A nanobody against a strand-and-loop surface of a bacterial RNA-binding protein

A surface that mixes charged side chains, small hydrophobic patches and exposed backbone poses an awkward chemical problem: a binder must cover the nonpolar parts while compensating each polar group for the water it loses. The target here, an RNA-binding protein from an Eisenbacteria bacterium (possibly a single domain of it), presents such a surface.

Target sequence: MRLDLVLNHLCVFKTRSQAGKACDGGRVWVNGEAARASRPVHVGDVIRFRDSLARFEEEIEVLEVPSGPVPKSRAREMFRVLERRRIENPWDE

Starting nanobody (VHH): QVQLVESGGGLVQAGGSLRLSCAASGFTISGTNSHWYRQAPGKEREWVAAIVRYTGGTHYADSVKGRFTISRDNAKNTVYLQMNSLKPEDTAVYYCNVNKYDPGKPAKTYWGQGTQVTVSA

Numbering is sequential along each chain, not by an antibody scheme, and residues belong to the binder unless assigned to the target. The site comprises target strand residues, including G44, V46, E59, E61, R80, L82 and E83, and target loop residues, including N31, E33, H42 and V43. All structures and binding outcomes come from computational models of the complex, not from measurement. Each round applies substitutions to the parent, the best design so far.

1. Versus the parent, R53F/T109I is predicted to bind worse. In the parent, R53 of CDR2 forms a salt bridge with target E61, and T109 of CDR3 rests against target N31. Phenylalanine cannot replace that charge, and isoleucine removes a hydroxyl beside a polar residue. The variant cannot be placed reliably on the target, so either explanation remains an inference.

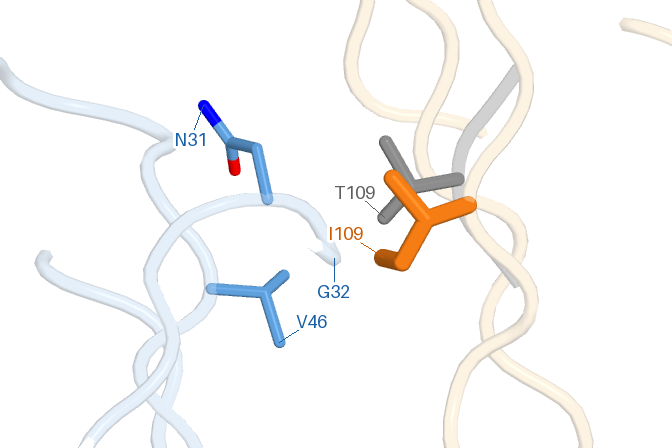
T109I beside target N31, G32 and V46, with the old side chain gray, the new one orange and target residues blue. Dashes in these pictures mark polar contacts in a single prediction; only those that persist from model to model count as bonds in the text.

2. The N33H/R53E variant is modelled to bind the target less tightly than the parent. N33 of CDR1 originally lies against target G44 and hydrogen-bonds to target E61. Histidine puts a bulkier ring there, while E53 brings a negative charge toward target E61. Repulsion is plausible, although no dependable binding geometry emerges to confirm it.

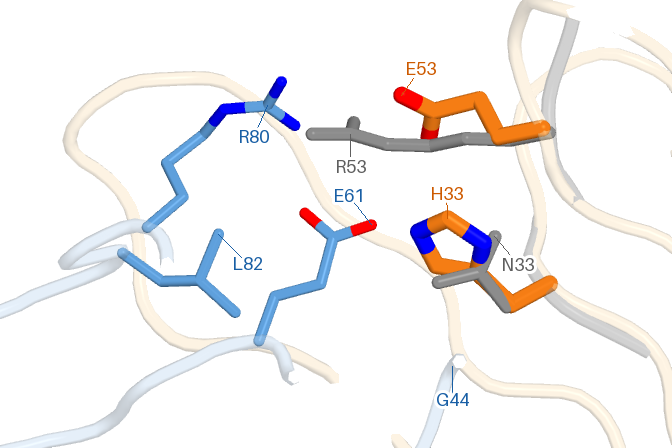
N33H/R53E, laid onto the parent's pose, with target G44, E61, R80 and L82.

3. The computed result for N99G/G104S is weaker binding. N99 of CDR3 hydrogen-bonds to target N31 and the target G44 backbone and contacts target V46, whereas G104 only grazes target E83. Removing the asparagine side chain seems the likelier cost, but the substitutions come together and the variant's placement is uncertain.

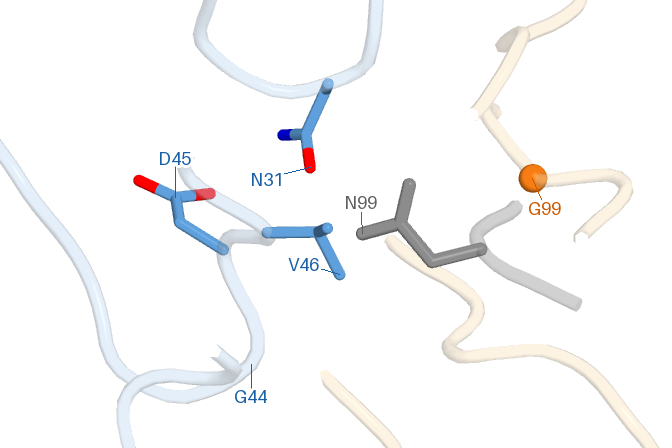
N99G with target N31, G44, D45 and V46.

4. If tested, A50I/R53L is expected to come out behind the parent. Isoleucine enlarges a CDR2 residue that scarcely reaches target V43, and leucine removes the charge that pairs with target E61. The model again leaves the complex unresolved, so crowding cannot be distinguished from loss of the salt bridge.

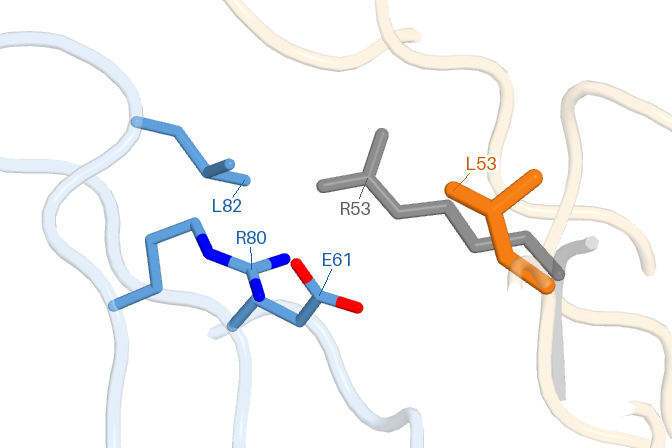
R53L, superimposed on the parent's pose, with target E61, R80 and L82.

5. Versus the parent, N97L/D102E is predicted to bind far better, and it becomes the new parent. In CDR3, N97 only brushes target N31, whereas L97 packs against it. P106 also gains contact with target E83, while position 102 makes no stable contact before or after. Leucine may fill the space beside target N31 at a lower desolvation cost than an amide, though its contribution is not isolated.

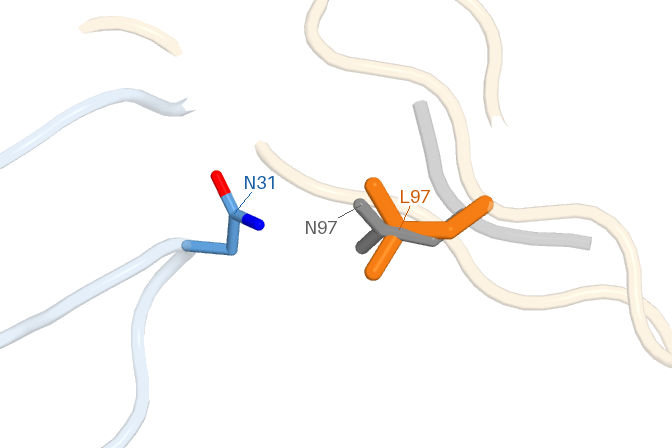
N97L with target N31.

6. The Y101F variant is modelled to bind more tightly than the parent and is carried forward. Either ring at this CDR3 position lies against target V46, E61 and L82, and N33 now gains a hydrogen bond to the target G44 backbone. Since only a hydroxyl is removed, a reasonable inference is that this partly hydrophobic patch suits the ring but does not repay burial of its polar tip.

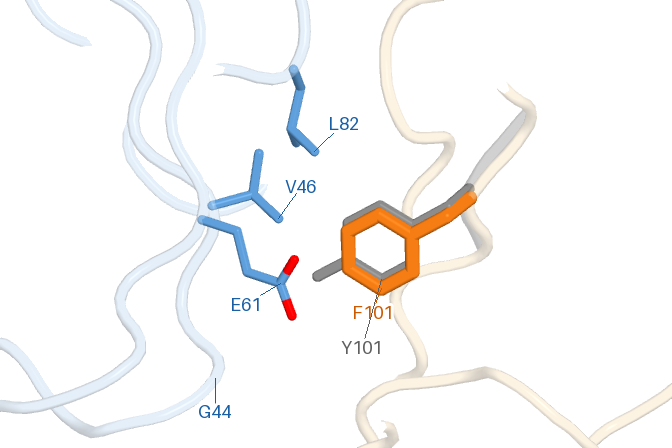
Y101F with target G44, V46, E61 and L82.

7. The computed result for V52M/R53G/L97T is much weaker binding. M52 extends the CDR2 contact from target V43 to target G44, E61 and L63, but G53 gives up the salt bridge and T97 no longer holds against target N31. Framework Y37 loses its hydrogen bond to target R39, and P106 leaves target E83. Neither the methionine's reach nor a new hydrogen bond from T109 to the target N31 backbone appears to compensate.

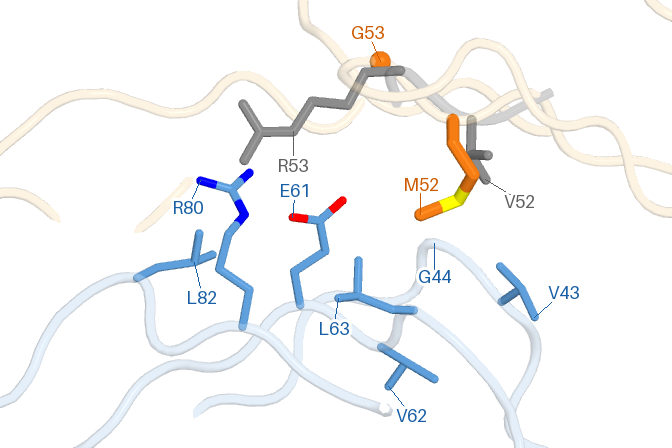
V52M/R53G with target V43, G44, E61, V62, L63, R80 and L82.

8. If tested, N99Y is expected to fall far behind the parent. Tyrosine still hydrogen-bonds to target N31 and packs against target N31, D45 and V46, but the bond to the target G44 backbone disappears. The position probably suits a compact amide, whose polar groups fit close to the strand, better than a large ring.

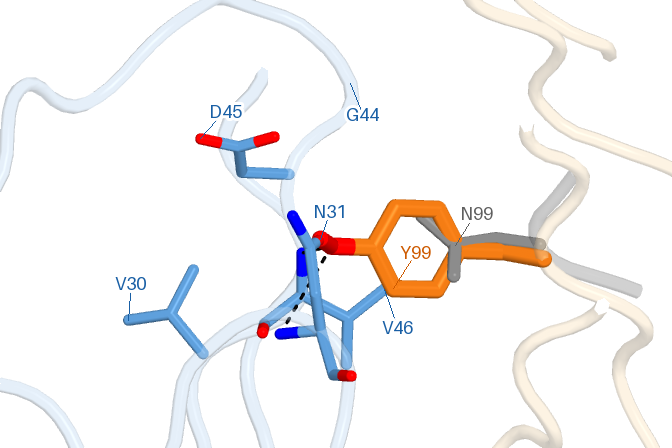
N99Y with target V30, N31, G44, D45 and V46.

9. Versus the parent, T28S/V52A is predicted to bind about equally well, and the parent is retained. Position 28 in CDR1 has no lasting contact in either form. Shortening V52 to alanine reduces its packing against target V43 to a glancing touch, which suggests that this contact contributes little.

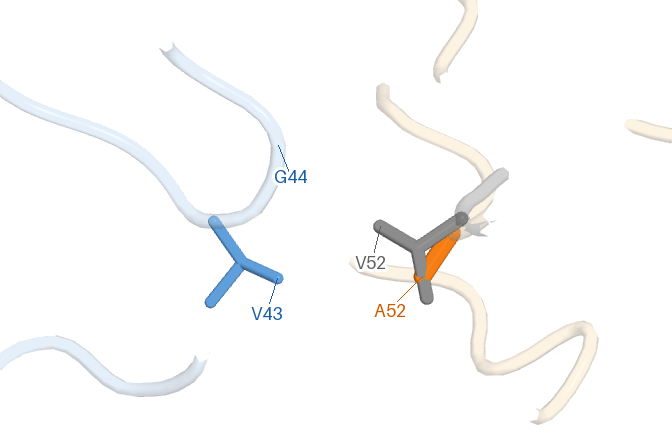
V52A with target V43 and G44.

10. The N33T/A107S variant is modelled to bind less tightly than the parent. T33 keeps the contact with target G44 and the hydrogen bond to target E61, but loses the bond to the target G44 backbone. In CDR3, S107 retains its backbone bond to target E59 and adds a side-chain bond, while giving up packing against target V46. The new polar contact, which must compete with water, may be worth less than what is lost.

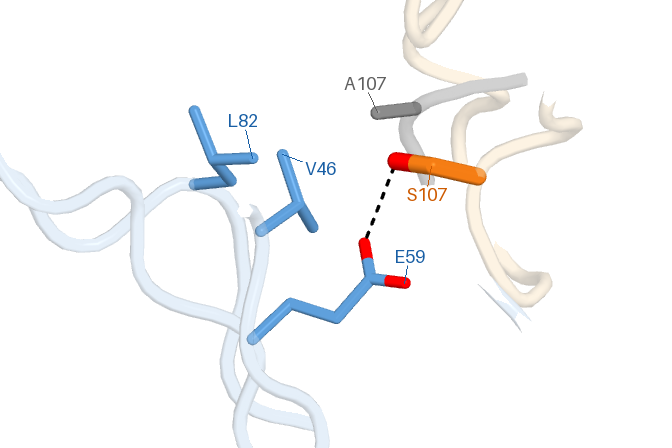
A107S with target V46, E59 and L82.

11. The computed result for Y54T/A107L/T109N is much weaker binding. Y54 of CDR2 packs against and hydrogen-bonds to target R80, whereas T54 only skims target E61 and R80. L107 still contacts target V46 but loses its backbone bond to target E59, and N109 stays against target N31. Also lost are the packing of N33 and the hydrogen bond of N99 at target G44, and the P106 contact with target E83. Such scattered losses suggest a shifted interface, perhaps from the leucine's bulk.

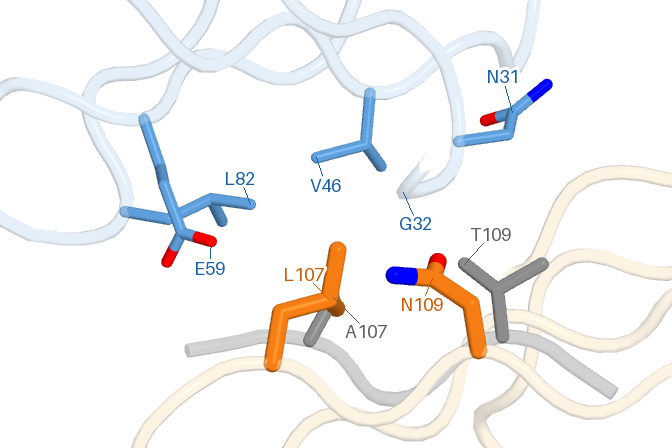
A107L/T109N with target N31, G32, V46, E59 and L82.

12. If tested, V52R/R53S/G104A is expected to come out far behind the parent. R52 lies against target V43 as valine does, while S53 hardly reaches target E61. Position 104 remains marginal, near target E83. An arginine moved one position along does not recover the salt bridge, suggesting that the placement of the charge matters more than its presence in the loop.

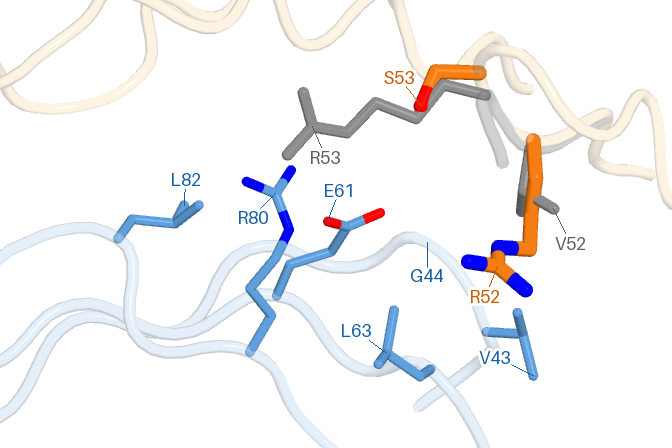
V52R/R53S with target V43, G44, E61, L63, R80 and L82.

13. Versus the parent, N99M/G104Y is predicted to bind worse. Methionine contacts target N31 and V46 but lacks the asparagine's hydrogen bonds to target N31 and G44. Y104, despite its size, only brushes target E83. Although not isolated, the change at 99 agrees with the glycine and tyrosine variants in suggesting a preference for a small polar side chain.

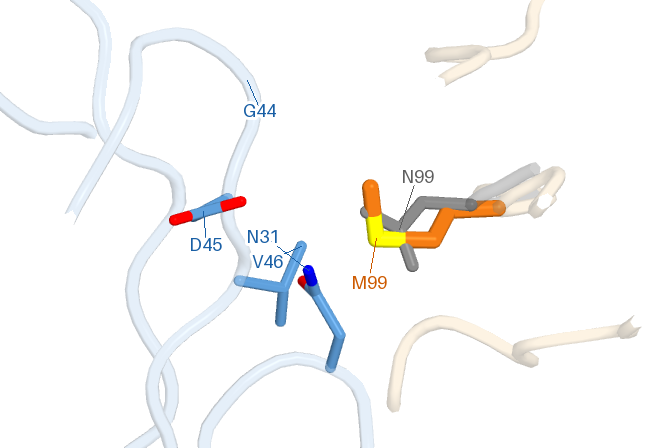
N99M with target N31, G44, D45 and V46.

14. The T55G variant is modelled to bind about as tightly as the parent, which stays in place. This CDR2 position has no persistent target contact with either residue. H35 and N99 lose their hydrogen bonds to the target G44 backbone without evident cost, a caution against explaining any outcome by those bonds alone.

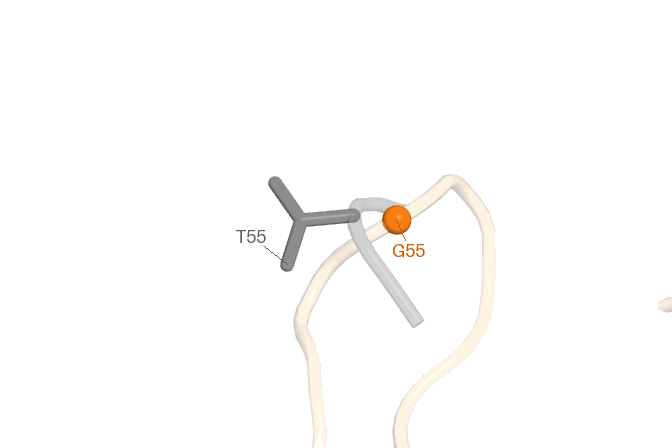
T55G, with no target residue close enough to be drawn.

15. The computed result for Y54V/P106L/K108S is essentially unaltered binding, and the substitutions are not kept. V54 gives up the tyrosine's hydrogen bond and packing at target R80, retaining only faint contact there and with target L63. In CDR3, L106 spreads from target E83 to target R48 and E59, while position 108 remains unengaged. The loss and gain may cancel, or each may be minor.

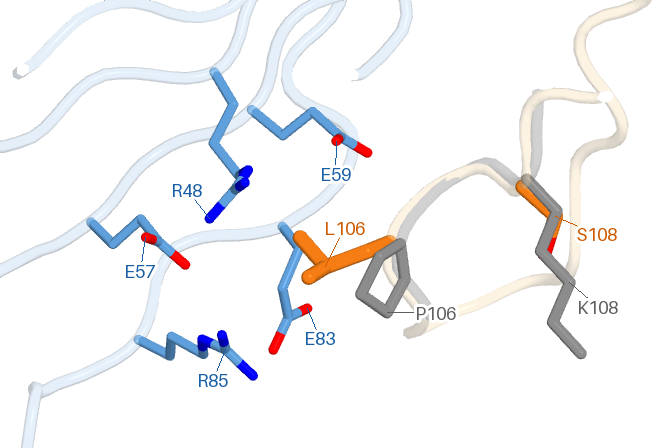
P106L/K108S with target R48, E57, E59, E83 and R85.

16. If tested, R53L is expected to come out behind the parent. Leucine makes no stable contact in place of the salt bridge. N33 packing and the N99 hydrogen bond at target G44 also lapse, as does F101 packing against target E61, although T109 gains a bond to the target N31 backbone. This isolated substitution implies that arginine is worthwhile despite the like charge of nearby target R80, and may help seat its neighbors.

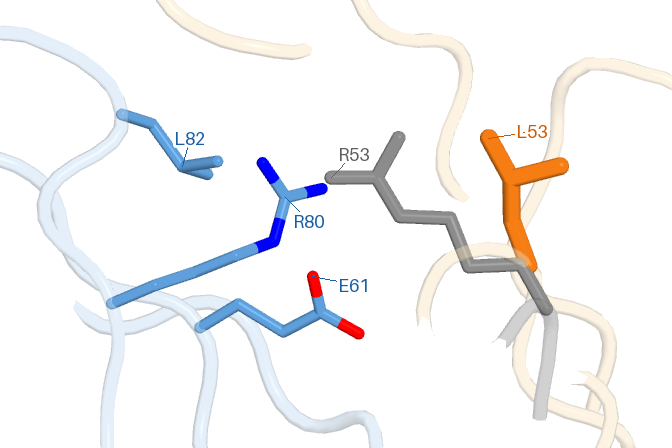
R53L with target E61, R80 and L82.

17. Versus the parent, V52A/T55G/P103E is predicted to bind better, and all three substitutions are carried forward. A52 keeps only a light touch on target V43, and neither position 55 nor position 103 in CDR3 engages the target steadily before or after. V52A and T55G each appear in earlier neutral variants, which points to P103E or to the combination, but the contacts do not explain the gain.

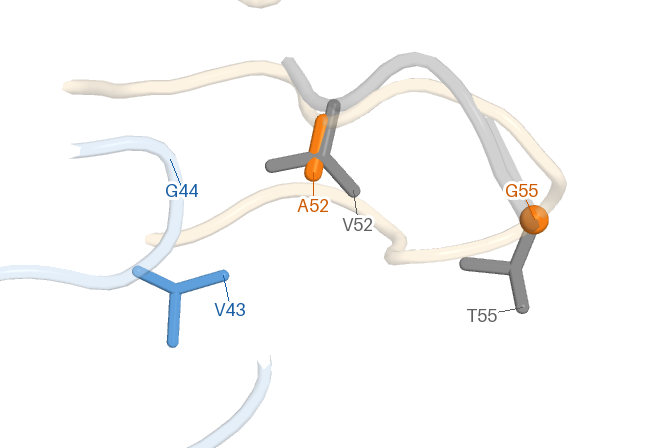
V52A/T55G with target V43 and G44.

18. The R53G variant is modelled to bind less tightly than the parent. Glycine abolishes the salt bridge with target E61 and supplies no contact of its own. Because leucine also fares worse here, the missing charge pair is a more economical explanation than glycine's flexibility.

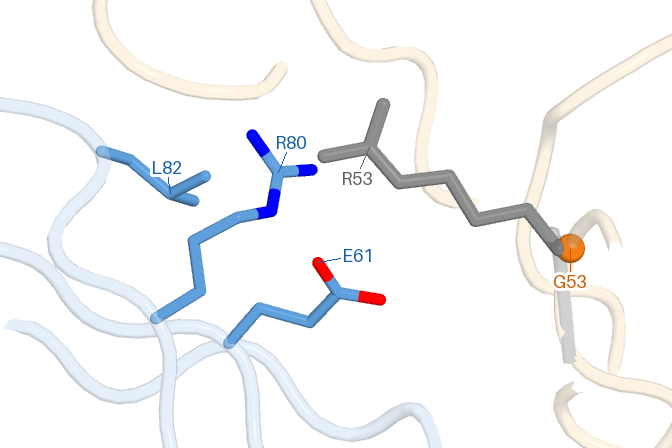
R53G with target E61, R80 and L82.

The best design overall is that of round 17, which carries V52A/T55G/N97L/Y101F/D102E/P103E. It is predicted to bind far better than the starting nanobody, with a confidently modelled interface.

Final sequence: QVQLVESGGGLVQAGGSLRLSCAASGFTISGTNSHWYRQAPGKEREWVAAIARYGGGTHYADSVKGRFTISRDNAKNTVYLQMNSLKPEDTAVYYCLVNKFEEGKPAKTYWGQGTQVTVSA

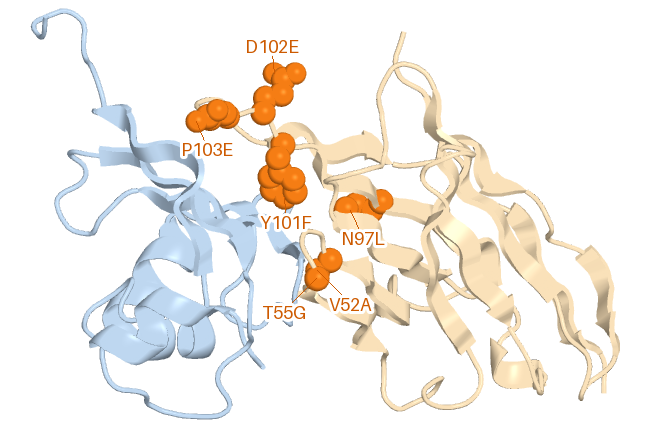
The final complex, with the target pale blue, the binder pale orange and side chains that differ from the start as orange spheres.

The predictions favor a binder that combines well-placed polar groups with modest hydrophobic packing. The clearest preferences, each supported by single substitutions, are arginine at 53 to pair with target E61, asparagine at 99 to fit among target N31, G44 and V46, and phenylalanine over tyrosine at 101 against target V46, E61 and L82. Combined substitutions suggest, less firmly, leucine at 97 beside target N31, asparagine at 33 beside target G44 and E61, and alanine at 107, which touches target V46 while its backbone bonds to target E59.

The remaining interface includes H35 at target G44, H59 at target V43, and framework Y37, R45 and W47 at target R39, E33 and H42 respectively, all unvaried here. Positions 52, 54, 55 and 106 appear more permissive. The predictions disfavor removing, reversing or relocating the charge at 53, replacing the amide at 99 with glycine or a larger side chain, and, more tentatively, enlarging 107. Added contact area is not in itself a sign of better predicted binding.